# Designing a nanobody against a ParB/Sulfiredoxin domain

A tyrosine on one of the target's strands offers its broad ring to the binder, in a site that mixes nonpolar side chains with polar and charged ones. The target is a ParB/Sulfiredoxin domain-containing protein from Alphaproteobacteria, and the binder is a 113-residue nanobody.

Target sequence: MQTLKIKRYRVPVIGLQKHVDPLKGRLWGCDAITEAEIRTAVAARQFETEAWDSASANLQGPSGRDFHIRRVAHFVESGLPNDKHSIQLDLQRQPDGSEIGVMNGNHRIAAAIVRGDAHVEALLYVWDRVDISRLLPGAVET

Starting nanobody: QVQLQESGGGLVQPGGSLRLSCAASGTIDSNNALGWYRQAPGKERELVASILPGGRLHYAESVEGRFTISRDNVKNTLYLQMNSLKPEDTAMYYCRDMLEESWGQGTQVTVSS

In silico complex, binder last:
Amino acid sequence: MQTLKIKRYRVPVIGLQKHVDPLKGRLWGCDAITEAEIRTAVAARQFETEAWDSASANLQGPSGRDFHIRRVAHFVESGLPNDKHSIQLDLQRQPDGSEIGVMNGNHRIAAAIVRGDAHVEALLYVWDRVDISRLLPGAVET
Amino acid sequence: QVQLQESGGGLVQPGGSLRLSCAASGTIDSNNALGWYRQAPGKERELVASILPGGRLHYAESVEGRFTISRDNVKNTLYLQMNSLKPEDTAMYYCRDMLEESWGQGTQVTVSS
């Protein structure tokens, strides 16, 4: 039996990167996206302001790669919003064997990596017996 | 600030069905974590079912296969379809946004012959 607690944390990006790296492209079914491509999109002002789930067309696979670049570029330029609909992390084992799932916020995590942010604000979905300090050293409840 | 109002409870025989509703005063969407809880007399409140961001569903083992949580974002309503009801499902049922700390009045479900 499991219980679930939802808590807001400030999470070190370096630690989060050990569990998730959206720029590798696997979750989007595309080739890895480089920080240089994101910076080029920012310099060219190529931004996608619409959220993933509101965009038309199939964004899974190689044809969606440019959308993801423009979406990450948007957050690099505008900054990461800090509200309850921000980054949301599921602290339990995922089907691919990773210990943290991203339920929302993959583009924002990618943007934080490109920006070199030290931390992100995230809602952590903490199941019974999960040791936050082991999974995300330095994460602090806010 | 989203306020939630439960309804649809009642008295039902074992094996029966009920559908609970949870009307929201504000907008709910796929980024909300929404849940149904229940509290039987003398027991602690327990999470029964939840729909998490991205549409991930979770059910307590005691209700899995019998209860179904769903959401209608147009009507701003959360539902709990309860089938094959048992006397041990008798409880006050509550819905809420799982980030909120306050509880509504709840809706009573009583399963008895």

Numbering runs sequentially along each chain, with no antibody scheme. The tyrosine is target Y125, initially touched by binder A33 in the CDR1 loop and by L52 and P53 in CDR2. All structures and effects described here come from computational prediction, and none is measured. Each variant makes replacements in the baseline, the best binder design so far.

1. Problem: Binder L52 rests against target L4, M103 and Y125. Say what L52M does to the interaction. Solution: It is predicted to loosen the interaction, so leucine stays. The variant cannot be placed reliably on the target, leaving its contacts unknown. Methionine is also nonpolar, but its flexible, unbranched chain may fill this patch less snugly.

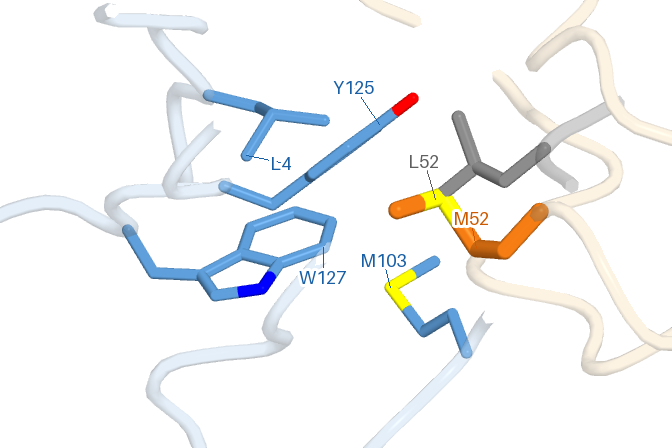
L52M is shown with the old side chain in gray, the new one in orange, and target L4, M103, Y125 and W127 in blue. Throughout, dashed lines are the polar contacts of just the one model drawn; the discussion ignores those that don't recur across predictions.

2. Problem: L52V puts valine in place of the same leucine, which touches target L4, M103 and Y125. Does it strengthen binding? Solution: No, predicted binding gets weaker, and the baseline stands. No trustworthy arrangement of the complex emerges. Valine is shorter and branches next to the backbone, so it probably falls short of the surface that leucine reaches.

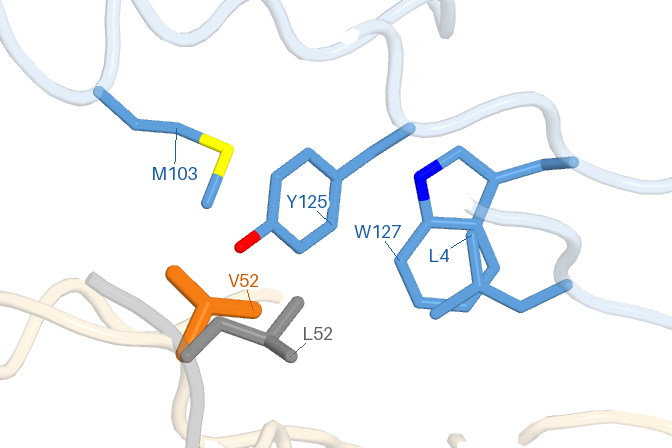
L52V is shown with target L4, M103, Y125 and W127.

3. Problem: Binder D97, in CDR3, has no consistent contact with the target. Might reversing its charge with D97R make a weaker binder? Solution: Yes, a weaker binder is predicted, and D97 is retained. The binding geometry becomes uncertain, so contacts do not explain the loss. Arginine might disturb the loop's shape or be repelled by target K84.

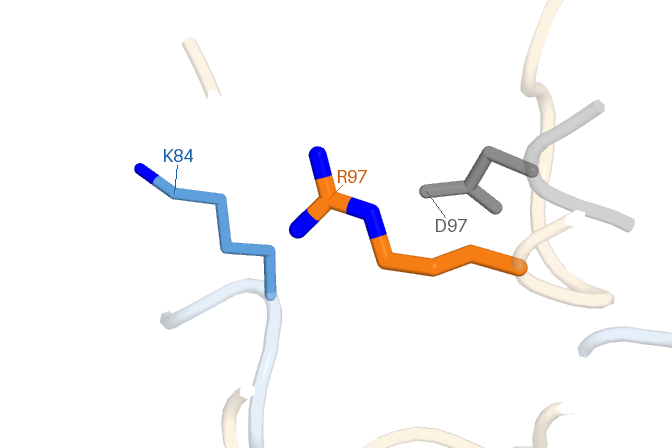
D97R is shown with target K84.

4. Problem: L52F brings an aromatic ring to the CDR2 position that meets target L4, M103 and Y125. Make the call: keep, cut or indifferent? Solution: Indifferent; computed binding is about level, so the baseline keeps leucine. F52 holds the same partners and adds target W127. Elsewhere, binder framework residue E46 reaches target M1, while binder P53 loses touch with Y125. The patch seems to accept a ring, with gains and losses that may cancel.

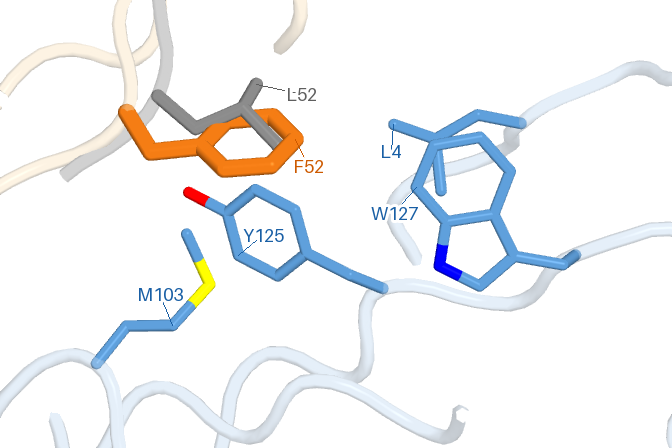
L52F is shown with target L4, M103, Y125 and W127.

5. Problem: In CDR1, binder D29 has no lasting target contact, and S30 only grazes target D53. Do D29P and S30A together weaken the interaction? Solution: Yes, the modelled interaction weakens, and both are dropped. The new contacts cannot be read with confidence. Proline restricts the backbone and alanine removes a hydroxyl, so either could unsettle the loop, but their effects are not separated.

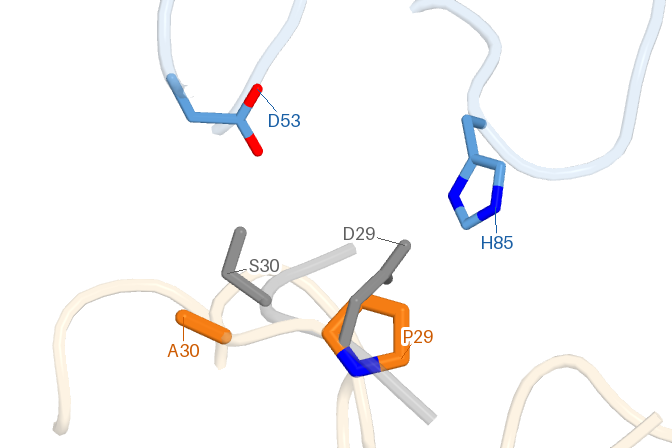
D29P and S30A are shown with target D53 and H85.

6. Problem: Binder L52 lies on target L4, M103 and Y125, while R56, also in CDR2, forms a salt bridge with target D90 and a hydrogen bond with Q94. Say what L52R with R56P does to the interaction. Solution: The pair is predicted to loosen it, and the baseline is unchanged. The variant finds no dependable placement. Putting a charge on a nonpolar patch could be costly, as could removing the polar links of R56; neither can be blamed alone.

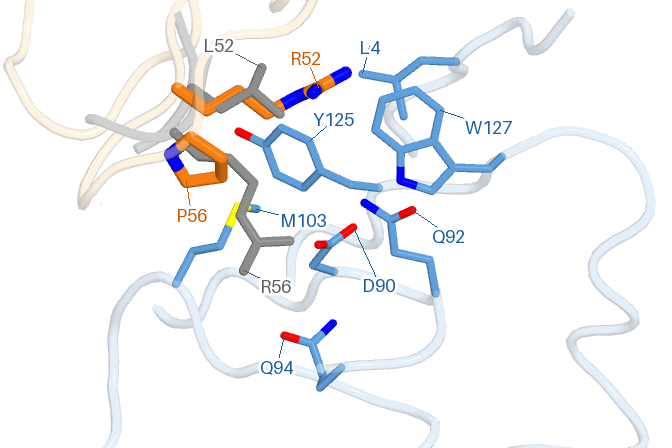
L52R and R56P, laid onto the earlier design's pose, are shown with target L4, D90, Q94, M103 and Y125.

7. Problem: Binder L99, in CDR3, sits against target I6, K84 and L123, whereas D29 has no regular partner there. Do D29A and L99F strengthen binding? Solution: No, binding is expected to weaken, so neither is kept. The modelled complex is too uncertain to give contacts. Phenylalanine may be too bulky here, although losing the aspartate could also matter.

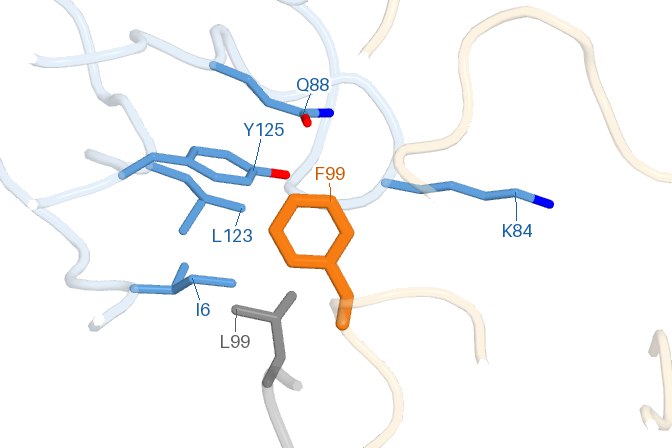
L99F is shown with target I6, K84, Q88, L123 and Y125.

8. Problem: L99I moves the branch point of the side chain touching target I6, K84 and L123. Might this make a weaker binder? Solution: Not weaker; stronger, in fact, by prediction, and L99I enters the baseline. I99 keeps I6 and L123 but loses K84, and binder E46 gains contact with target M1. Since size and nonpolar character are preserved, the gain plausibly comes from a better-fitting shape or a steadier loop.

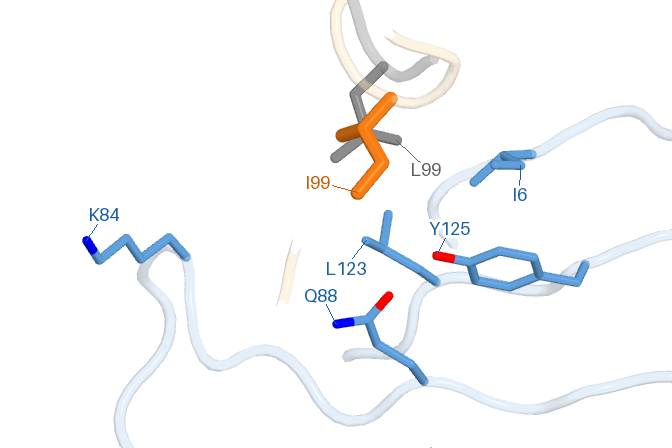
L99I is shown with target I6, K84, Q88, L123 and Y125.

9. Problem: Binder P53 nestles against target Q88, M103 and Y125, and binder I99 against target I6 and L123. Make the call on P53I with I99V: keep, cut or indifferent? Solution: Cut; predicted binding worsens greatly. No reliable bound structure is obtained. Removing proline could loosen CDR2, and valine could leave a gap beside CDR3, but this variant alone cannot apportion the loss.

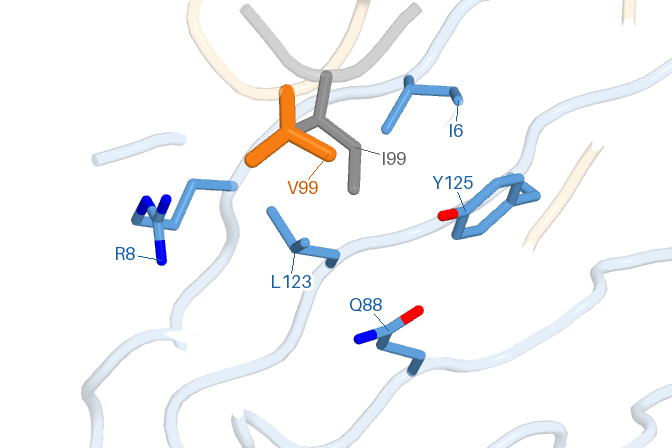
I99V is shown with target I6, R8, Q88, L123 and Y125.

10. Problem: P53I alone replaces the proline that meets target Q88, M103 and Y125. Does it weaken the interaction? Solution: Yes, the computed interaction weakens sharply, and proline stays. The binder's placement is again unresolved. P53I is thus enough for a large loss, leaving the effect of I99V unknown. Proline's compact ring probably fits the surface while holding the CDR2 turn in shape.

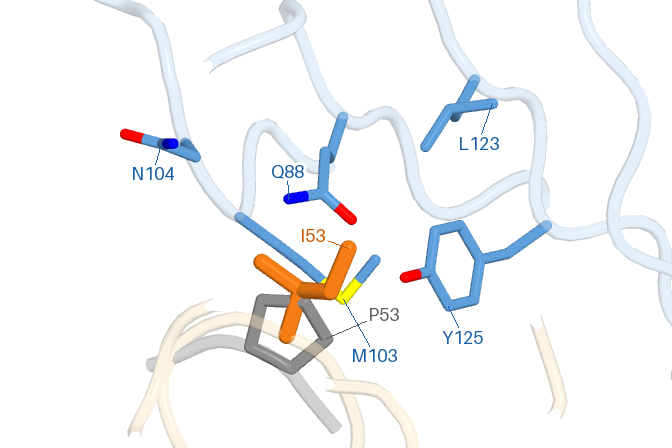
P53I, laid onto the earlier design's pose, is shown with target Q88, M103, N104, L123 and Y125.

11. Problem: Binder S50, in CDR2, makes no persistent contact with the target. Say what S50A does to the interaction. Solution: It is predicted to tighten the interaction, and joins L99I in the baseline. A50 has no persistent contact either, so the contacts offer no explanation. Removing a poorly satisfied hydroxyl might improve the packing that supports the loop.

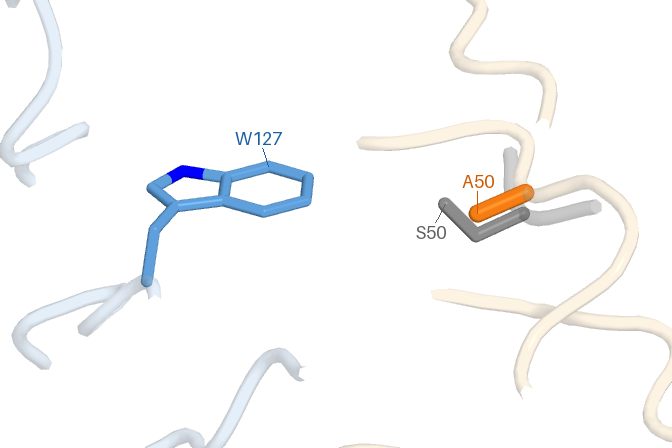
S50A is shown with target W127.

12. Problem: In this baseline, binder N31 in CDR1 makes a backbone hydrogen bond to target Q88, and L52 touches target L4, M103 and Y125. Do N31H and L52I strengthen binding? Solution: No, predicted binding gets far weaker, and both are discarded. There is no credible geometry to inspect. Isoleucine branches next to the backbone, like the unfavorable valine at 52, and histidine may crowd CDR1; either or both could be responsible.

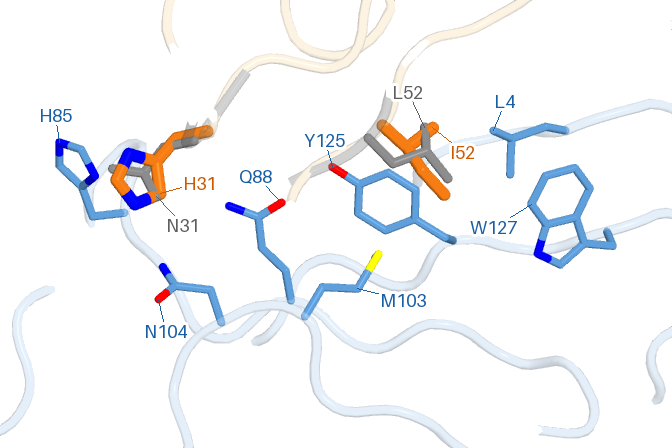
N31H and L52I are shown with target L4, H85, Q88, M103, N104, Y125 and W127.

13. Problem: N31D gives a negative charge to the binder residue that has a backbone hydrogen bond to target Q88. Might it make a weaker binder? Solution: Yes, a weaker one in the prediction, so asparagine remains. D31 keeps that bond and adds a hydrogen bond to target N104, so the contacts do not account for the decline. Partly shielding a charge from water may cost more than the added bond repays.

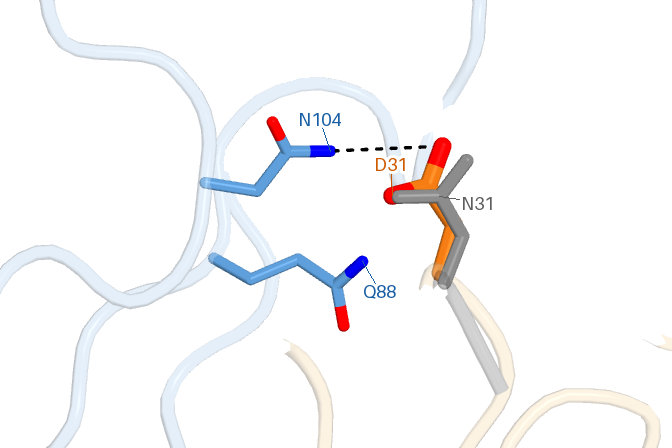
N31D is shown with target Q88 and N104.

14. Problem: P53L puts leucine where the binder's proline meets target Q88, M103 and Y125. Make the call: keep, cut or indifferent? Solution: Cut; modelled binding is much worse, and no convincing placement is found. Leucine and isoleucine both fare badly here, which suggests that nonpolar bulk cannot stand in for proline's shape and backbone constraint.

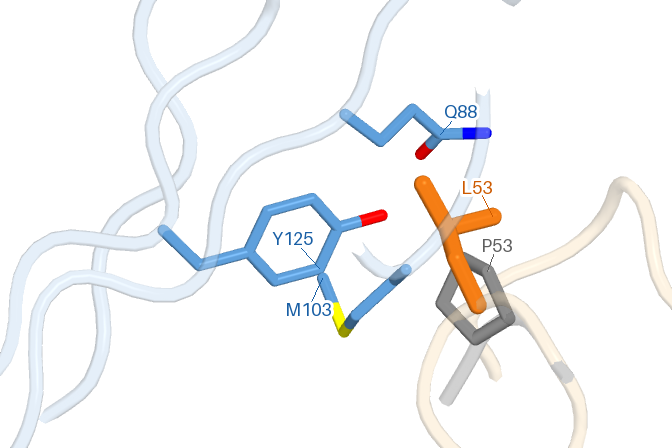
P53L, laid onto the earlier design's pose, is shown with target Q88, M103 and Y125.

15. Problem: Binder G54, in CDR2, just brushes target M103, and E101, in CDR3, has no stable target contact. Do G54A and E101G weaken the interaction? Solution: No, the predicted interaction tightens, and both enter the baseline. A54 now presses against M103, while G101 still lacks a steady partner. The added methyl group may fill a gap, and glycine may let CDR3 settle differently, but neither replacement is tested alone.

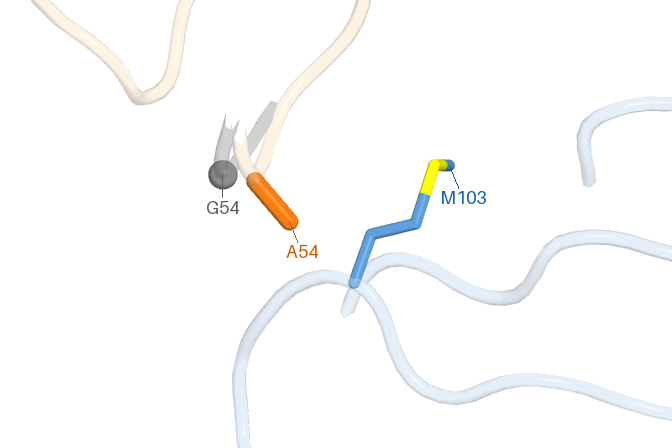
G54A is shown with target M103.

The best design overall carries S50A, G54A, L99I and E101G. It is predicted to bind far better than the starting nanobody, and its interface is modelled with confidence.

Final nanobody: QVQLQESGGGLVQPGGSLRLSCAASGTIDSNNALGWYRQAPGKERELVAAILPAGRLHYAESVEGRFTISRDNVKNTLYLQMNSLKPEDTAMYYCRDMIEGSWGQGTQVTVSS

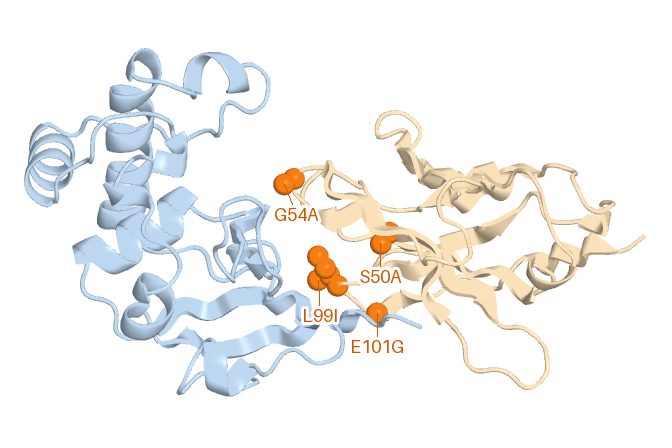
The whole final complex is shown with the target in pale blue, the binder in pale orange, and side chains that differ from the start as orange spheres.

The predictions favor a binder that covers the target's nonpolar strand surface with closely fitted side chains. In the final design, binder A33, L52 and P53 gather around target Y125. L52 also meets target L4 and, with H58, W127, while P53 and A54 cover target M103. Position 52 suits leucine or phenylalanine, and 53 favors proline. Alanine is preferred at 50, and alanine at 54 is favored together with glycine at 101. In CDR3, M98 lies on target L4 and I6, and isoleucine is the preferred residue at 99, touching target I6, L123 and, once again, K84.

Polar contacts complete the modelled interface. Binder N31 touches target H85 and hydrogen-bonds to Q88 and N104, and the neutral amide does better there than aspartate. Binder R56 pairs with target D90 and Q94, and E100 with target K84, though neither charged residue is tested in isolation.

The predictions argue against methionine or valine at 52, aspartate at 31, arginine at 97 and, most strongly, leucine or isoleucine at 53. On this surface, they favor the shape of a side chain as well as its nonpolar character.